# Editing an antibody Fv against a PARP-type domain-containing protein

The target was a PARP-type domain-containing protein from Eubacteriales, and the sequence used may represent only one domain of it. The binding site consisted mostly of loops, bordered by helices, and mixed aromatic, aliphatic and charged side chains with exposed backbone.

Target sequence: MQDCRKCGLAVSDAAEPQQIRCYASGRLIPPADQLHRWQCLYYMEPVVEDGNVLTAEQLYLIKQAELDAQK

Starting antibody Fv: VH: QVQLVQSGAEVKETGESLNISCKVSGNTSRINWVSWVRQMPGNGLEWMGRIDINFSLTNYRPSFQGHVTISADKSTSTAYLQWRSLKASDTAMYYCARRRFGSDSDDDSSSNYIIWGQGTMVTVSS VL: EIVMTQSPLTLPVTPGAPASISCRSSQSLVDFNGDSDLDWYLQKPGQSPQLLIYLASNRLSGVPDRFSGSGSGTDFTLKISRVEAEDVGVYYCMQDLHRLDFGQGTRLEIK

Here is the predicted structure of the unmutated complex.
Amino acid sequence: MQDCRKCGLAVSDAAEPQQIRCYASGRLIPPADQLHRWQCLYYMEPVVEDGNVLTAEQLYLIKQAELDAQK
Amino acid sequence: QVQLVQSGAEVKETGESLNISCKVSGNTSRINWVSWVRQMPGNGLEWMGRIDINFSLTNYRPSFQGHVTISADKSTSTAYLQWRSLKASDTAMYYCARRRFGSDSDDDSSSNYIIWGQGTMVTVSS
Amino acid sequence: EIVMTQSPLTLPVTPGAPASISCRSSQSLVDFNGDSDLDWYLQKPGQSPQLLIYLASNRLSGVPDRFSGSGSGTDFTLKISRVEAEDVGVYYCMQDLHRLDFGQGTRLEIK
């Protein structure tokens, strides 16, 4: 079961930090008690590389490469 | 409020290059995906690919990969659709499209749907 | 890619009669909100597509209430309770879960 609030693609804007969105879809992720669990094609665990948390954009690039390799 | 304004209609000959544009005004989001959609004469709508203008990260529908180039200029918040050498089969209406976020409008609802540019007609004669 | 299949592809209707258009997706369109990410568009002759229904059943402000959307998951229906002359055009279903995938279109005609 994948939790979009814990996904590496979950992002917020500084102007509205309580609004968490999925980078891949742009959609607002609801609070945990309203979250519908689903099998997301783009789900990624957060990744730390060389002491840095990879950004949603970097993880999306990695995920897209994984999906392309599965063809 | 977010608006998509596309460049004007183009009449070209086969073998010519072309760059058409879609300017996104009013974006305040970290996420700025813009899709390109083709509609050939008398046919349905086809998603071609998309770009995040802020990061220049692209996705292509496989059938369009290598046939067009999608690019962006973050400083002007503009996405581009480019051909190096046009074919007669490139004659079509081209739309750009983008998800509207609640933060992109005065509306506090979280309504979230796709908005469209006005379209750019490209006519390629041989 | 999610394949979107519309039926019928051509729909001749007498003015004032009801119309119904079906859309089926190759995968569930239910997202992390529990919503079905299915939109309906009308493209009138010579015009850009205009949004009618989003999230399967939400009518966009300004769209007449004779239009209604229903369904969830993989099976969706657009209904027009009484077809008017201005309803002529091509209707598309579209999924917007991760990218845009369109149905083939349903051409509504007055007969």

Binder residues carry the prefix H: for the heavy chain or L: for the light chain, and target residues have no prefix. Numbering is sequential along each chain rather than following an antibody scheme. All structures and effects described here were predicted by computation and may not reflect real binding.

## Design 1: F to L at H:55, L to D at H:57, F to L at L:32

In the starting design, H:F55 rested against E57, and H:L57 against Y60 and L61. L:F32 lay among C4, C22, R27 through P30 and W38, and shared a backbone hydrogen bond with H36. With these three residues replaced, binding probably deteriorated sharply.

No reliable pose emerged. Aspartate at H:57 may have been a poor fit beside hydrophobic L61 and acidic E57, although the edits could not be separated. The starting design was kept.

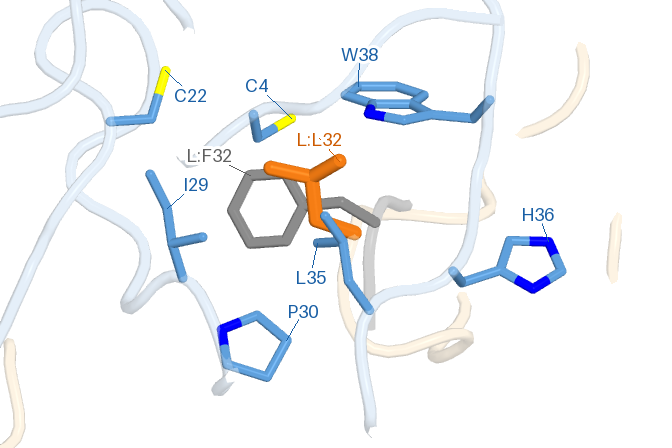
F to L at L:32, overlaid on the earlier pose near I29, P30 and W38, with the old side chain gray, the new one orange and target residues blue. Dashes in these pictures mark polar contacts in a single prediction; a bond that most other predictions lack is treated as absent in the text.

## Design 2: L to G at H:57, F to S at H:101, D to Y at L:96

H:L57 covered Y60 and L61, H:F101 lay against R21 and G26, and L:D96 formed a salt bridge with R27. The edited binder was predicted to bind far more weakly than the best design so far.

Its placement on the target was uncertain. Removing two hydrophobic side chains and a charge pair together plausibly cost too much of the interface. The edits were discarded.

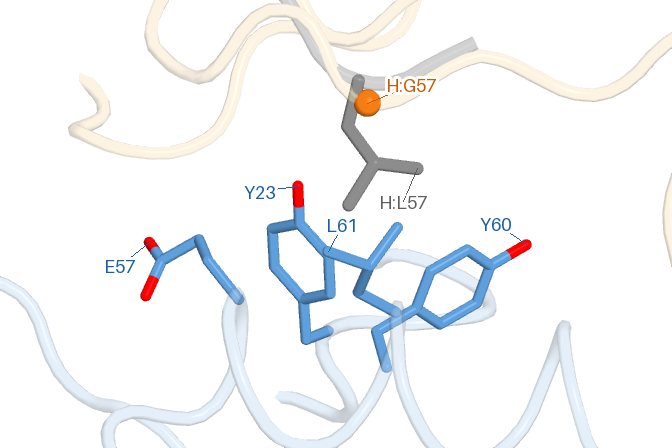
L to G at H:57, overlaid on the earlier pose beside Y23, E57, Y60 and L61.

## Design 3: N to G at H:59, V to W at L:30, L to P at L:97

H:N59 lay against Y60 and hydrogen-bonded to it, L:V30 grazed H36 and W38, and L:L97 leaned on W38. Predicted affinity following these edits turned out much lower.

The pose shifted. L:W30 met W38 and made a backbone hydrogen bond with L41, and L:P97 touched Y42. However, H:G59 held no stable contact, and H:I31 lost V11, R21 and G26. The light-chain gains apparently did not offset the heavy-chain losses, and the design was dropped.

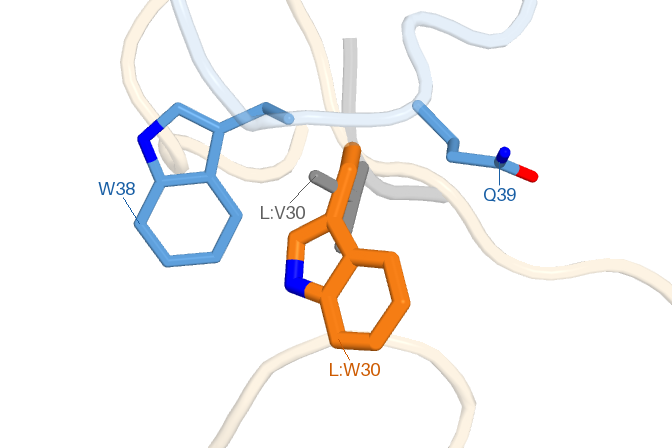
V to W at L:30 near W38 and Q39, with the old binder overlaid on the new pose.

## Design 4: S to V at H:110

H:S110, in CDR-H3, had no persistent contact with the target. With valine introduced, the computed affinity held roughly steady.

Valine made no lasting contact either, so its added hydrophobic surface presumably had nothing to cover. Serine was retained.

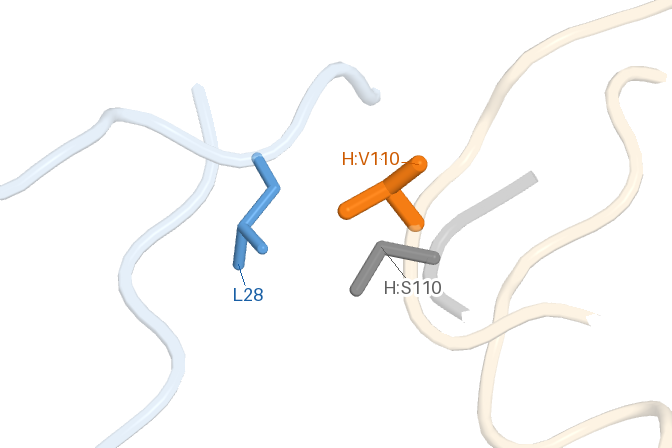
S to V at H:110, shown with L28.

## Design 5: L to W at H:57, S to D at H:103, D to Y at L:37

H:L57 contacted Y60 and L61, H:S103 brushed E16 and R21, and L:D37 lay against R27 in a salt bridge. This variant's modelled affinity was far lower than that of the best design so far.

No dependable pose was obtained. Tryptophan may have crowded the helix bearing Y60, aspartate may have been repelled by E16, or tyrosine may have fitted badly beside R27. None of the edits was kept.

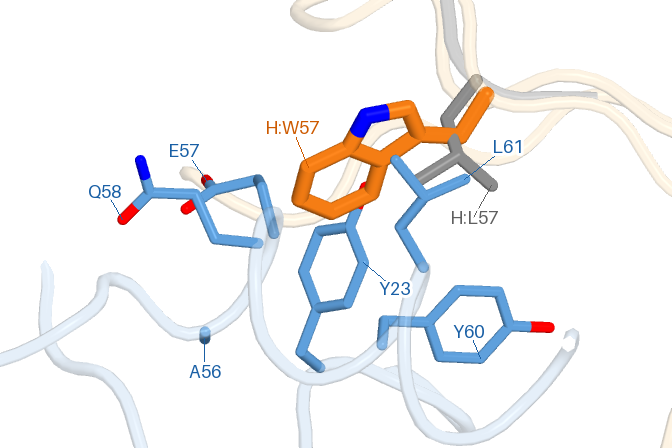
L to W at H:57, overlaid on the earlier pose near Y23, E57, Y60 and L61.

## Design 6: N to K at H:112, F to D at L:32, D to Q at L:96

H:N112 lightly touched R27, L:D96 paired with its charge, and L:F32 filled the patch around I29, P30 and W38. Due to these edits, the predicted interaction was severely undermined.

The complex could not be modelled with confidence. The edits made the surroundings of R27 more positive and put a charge into a largely hydrophobic patch, either of which could have contributed. The starting design again stood.

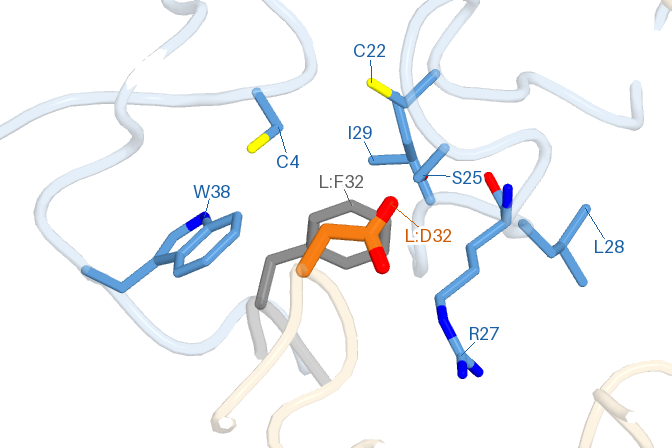
F to D at L:32, overlaid on the earlier pose among C4, C22, R27, I29 and W38.

## Design 7: D to N at H:52, F to D at H:101, D to T at L:31

H:D52 lay against Y23 and hydrogen-bonded to it, close to the like charge of E57. H:F101 covered R21 and G26, and L:D31 formed a salt bridge with R27. For this variant, binding probably deteriorated greatly.

H:N52 kept the hydrogen bond, H:D101 only skimmed R21, and L:T31 met W38. Despite some gains elsewhere, H:R30 lost its salt bridge with E57, H:I31 lost G26, and H:W33 no longer lay against Y23. This loosening of CDR-H1 may explain the result. The edits were not adopted.

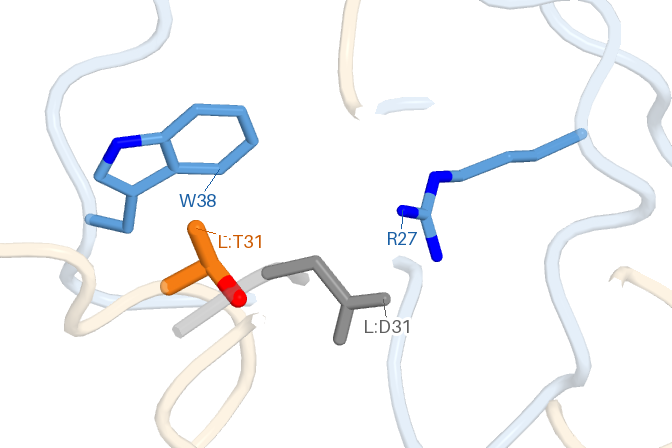
D to T at L:31, shown with R27 and W38.

## Design 8: D to E at H:52

This edit lengthened the acidic side chain that hydrogen-bonded to Y23 near E57. The resulting binder was expected to bind far more weakly than the best design so far.

No credible pose remained. Because the charge was unchanged, length was the likely cause: the extra methylene could have disrupted the bond to Y23 or brought the carboxylate nearer E57. Aspartate stayed.

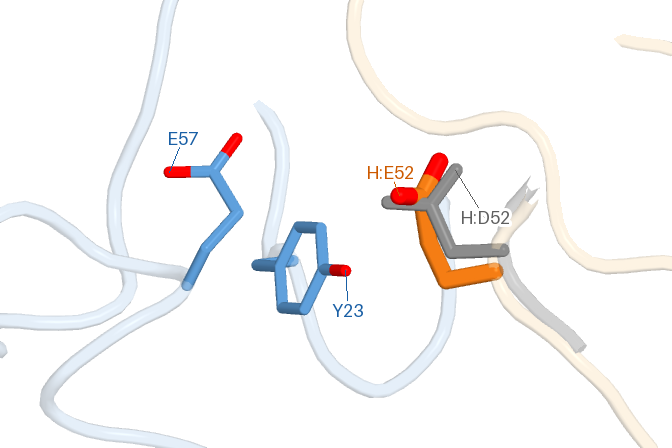
D to E at H:52, overlaid on the earlier pose beside Y23 and E57.

## Design 9: N to Y at L:33

L:N33, in CDR-L1, touched only P30. Predicted affinity following the edit to tyrosine turned out higher.

L:Y33 lay against L28 and P30 and hydrogen-bonded to the L28 backbone. A ring with a polar tip probably suited this loop, which offered both hydrophobic side chains and accessible backbone. Elsewhere, H:L57 exchanged Y60 for Y23, H:D52 was no longer close to E57, and L:D96 lost its salt bridge. This became the best design so far.

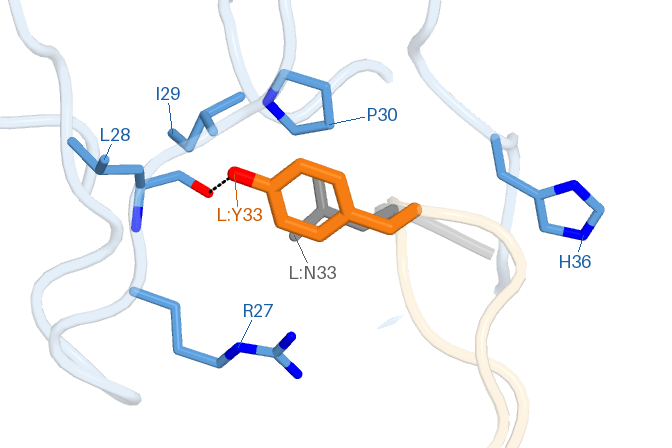
N to Y at L:33, shown with R27, L28, I29, P30 and H36.

## Design 10: S to Y at H:111

H:S111, in CDR-H3, made no stable contact with the target. With tyrosine introduced, the computed affinity fell.

H:Y111 only grazed R21. L:D96 regained its salt bridge with R27 and L:V30 lost H36, but these changes did not clearly explain the decline. Design 9 was retained.

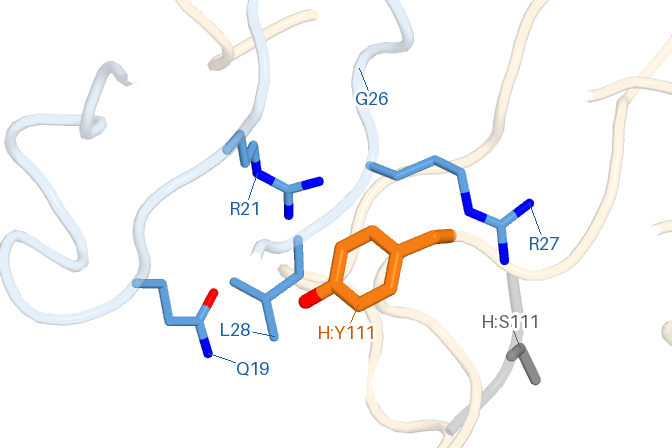
S to Y at H:111 near Q19, R21 and R27, with the old binder overlaid on the new pose.

## Design 11: L to I at H:57, D to Y at H:104, H to Y at L:98

H:L57 now contacted Y23, E57 and L61, H:D104 had no steady partner, and L:H98 rested on W38 and Y42. This variant's predicted affinity was higher than that of the best design so far.

H:I57 added Y60 to its contacts, and L:Y98 added L41. H:Y104 settled against Q18, Q19 and L28 and hydrogen-bonded to the I29 backbone, while H:G102 gained a backbone hydrogen bond to R21. Broader coverage by uncharged side chains probably helped, although no edit was isolated. All three were carried forward.

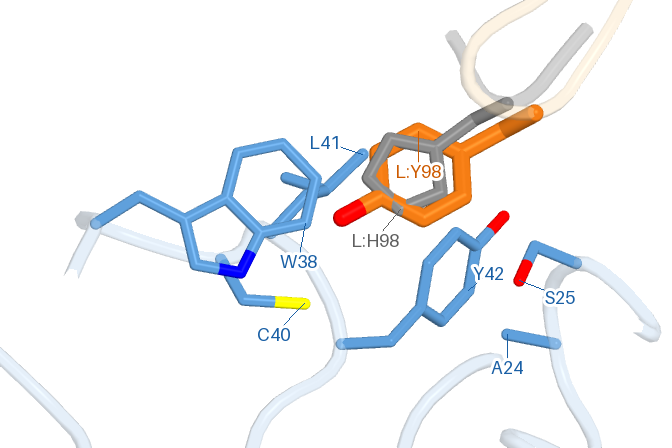
H to Y at L:98, shown with A24, S25, W38, L41 and Y42.

## Design 12: F to Y at H:55, F to L at H:101, D to Y at L:31

H:F55 lay against E57, H:F101 against R21 and G26, and L:D31 paired with R27. Due to these edits, the modelled interaction was reinforced.

H:Y55 stayed on E57, H:L101 made a backbone hydrogen bond to R21, and L:Y31 traded the salt bridge for contact with W38. H:Y104 also reached P31, and H:N112 engaged L28 and its backbone. A closer fit of CDR-H3 was a plausible reason. Threonine at L:31 had also reached W38 in design 7, so that contact alone did not guarantee a gain. This became the best design so far.

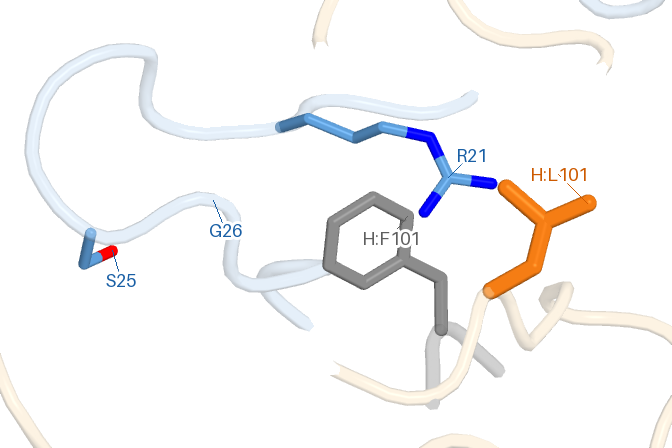
F to L at H:101, shown with R21, S25 and G26.

## Design 13: T to K at H:28, W to V at H:33, R to I at H:50

H:T28 brushed D13. H:W33 lay against Y23 and Y60 and hydrogen-bonded to the Y23 backbone, while H:R50 bonded to Y60 and the A24 backbone. For this variant, binding probably deteriorated drastically.

No trustworthy pose was found. Valine and isoleucine lack side-chain hydrogen-bond donors, so the network around Y23 and Y60 was likely lost, though a role for the lysine could not be excluded. Design 12 was kept.

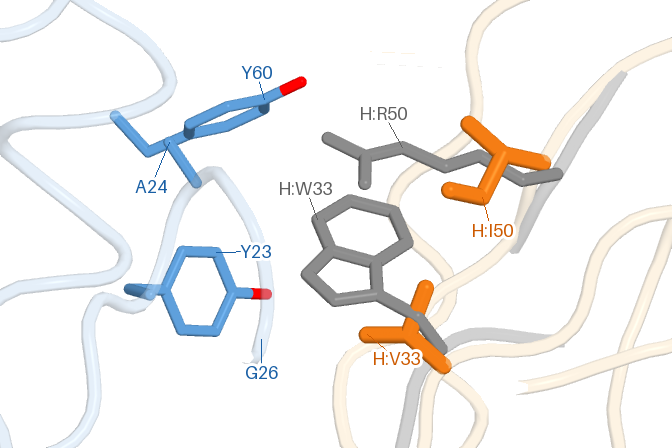
W to V at H:33 and R to I at H:50, overlaid on the earlier pose near Y23, A24, G26 and Y60.

## Design 14: D to N at L:37

L:D37 formed a salt bridge with R27. The asparagine variant was predicted to bind about as strongly as the best design so far.

L:N37 hydrogen-bonded to R27, and L:Y33 picked up H36. A neutral partner of similar size apparently sufficed. The edit was not carried forward.

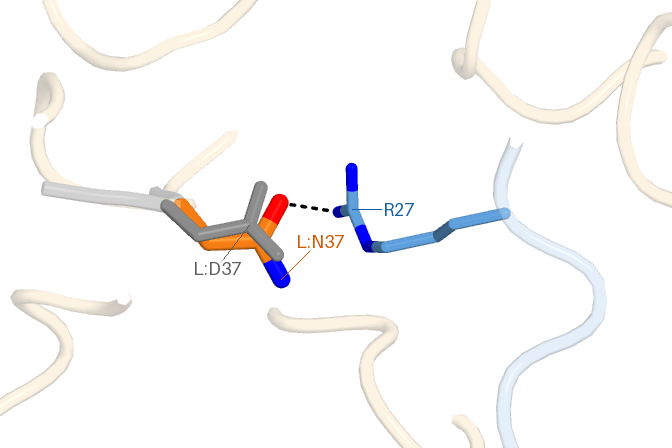
D to N at L:37, shown with R27.

## Design 15: S to D at H:105

H:S105 made only glancing contact with Q19. Computed affinity following the edit to aspartate was essentially unchanged.

The contact stayed marginal, suggesting that the position was too peripheral for the charge to matter. Serine remained.

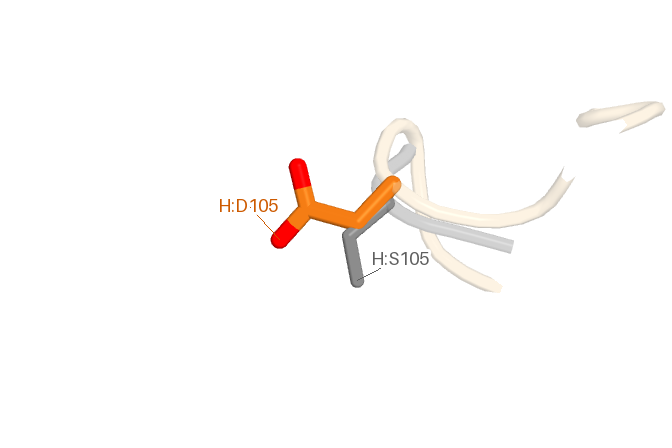
S to D at H:105, with no target residue close enough to be drawn.

## Design 16: G to Y at H:102

H:G102 hydrogen-bonded to R21 through its backbone. With tyrosine introduced, the predicted affinity fell steeply.

The binder had no well-defined pose. Glycine probably allowed a close approach or a backbone conformation that a large ring could not accommodate. The edit was discarded.

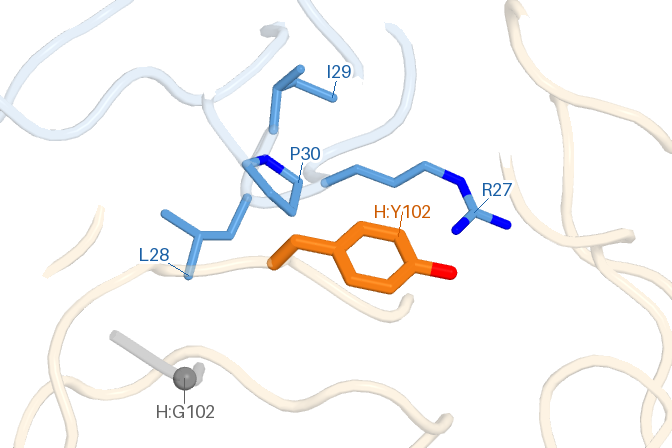
G to Y at H:102, overlaid on the earlier pose near R27, L28, I29 and P30.

## Design 17: F to L at L:32

L:F32 by now lay against I29, D33, H36 and W38. The leucine variant's expected affinity was similar to that of the best design so far.

L:L32 contacted R27 and P30 and shared a backbone hydrogen bond with H36, so the ring appeared dispensable. This pointed to the heavy-chain edits as the trouble in design 1, although the background differed. Phenylalanine was kept.

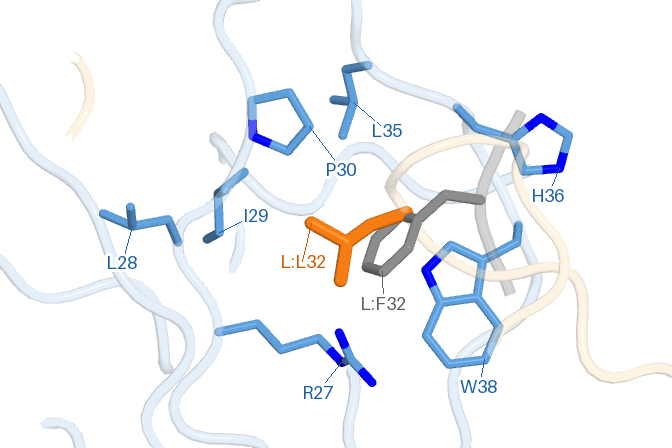
F to L at L:32, shown with R27, I29, P30, H36 and W38.

## The final design

Design 12 was the best overall, with a confidently modelled interface and much stronger predicted binding than the start. It carried H:Y55, H:I57, H:L101, H:Y104, L:Y31, L:Y33 and L:Y98.

Final sequence: VH: QVQLVQSGAEVKETGESLNISCKVSGNTSRINWVSWVRQMPGNGLEWMGRIDINYSITNYRPSFQGHVTISADKSTSTAYLQWRSLKASDTAMYYCARRRLGSYSDDDSSSNYIIWGQGTMVTVSS VL: EIVMTQSPLTLPVTPGAPASISCRSSQSLVYFYGDSDLDWYLQKPGQSPQLLIYLASNRLSGVPDRFSGSGSGTDFTLKISRVEAEDVGVYYCMQDLYRLDFGQGTRLEIK

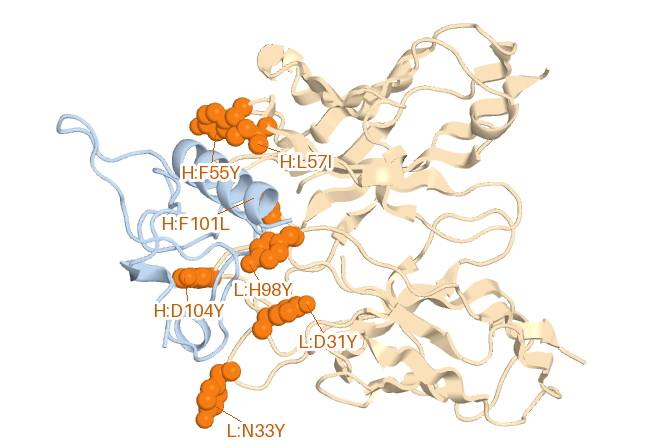
The final complex, with the target pale blue, the binder pale orange and side chains that differ from the start shown as orange spheres.

## What the target wants from a binder

Around Y23 and Y60, the predictions favored hydrogen-bonding side chains at H:W33, H:R50 and H:N59, a short acid at H:52 and a medium-sized aliphatic residue at H:57. Nearby, H:I31 covered V11, R21, Y23 and G26, and H:R30 paired with E57.

In CDR-H3, they favored a hydrophobic residue at H:101 and glycine at H:102, with the backbone bonding to R21. Tyrosine at H:104 spanned Q19 and L28 through P31. In the light chain, aromatic or aliphatic residues at L:31, L:32, L:97 and L:98 covered W38, L41 and Y42. R27 paired with L:D37 and L:D96, although asparagine served about equally at L:37. Tyrosine at L:33 was the only gain shown by a single edit, yet its contacts did not persist in the final model.

The predictions disfavored glutamate at H:52 and tyrosine at H:102 or H:111. Less certainly, because the edits came in combinations, they argued against aspartate, glycine or tryptophan at H:57, small polar residues at H:101, a charge at L:32, and removing the donors at H:33 and H:50.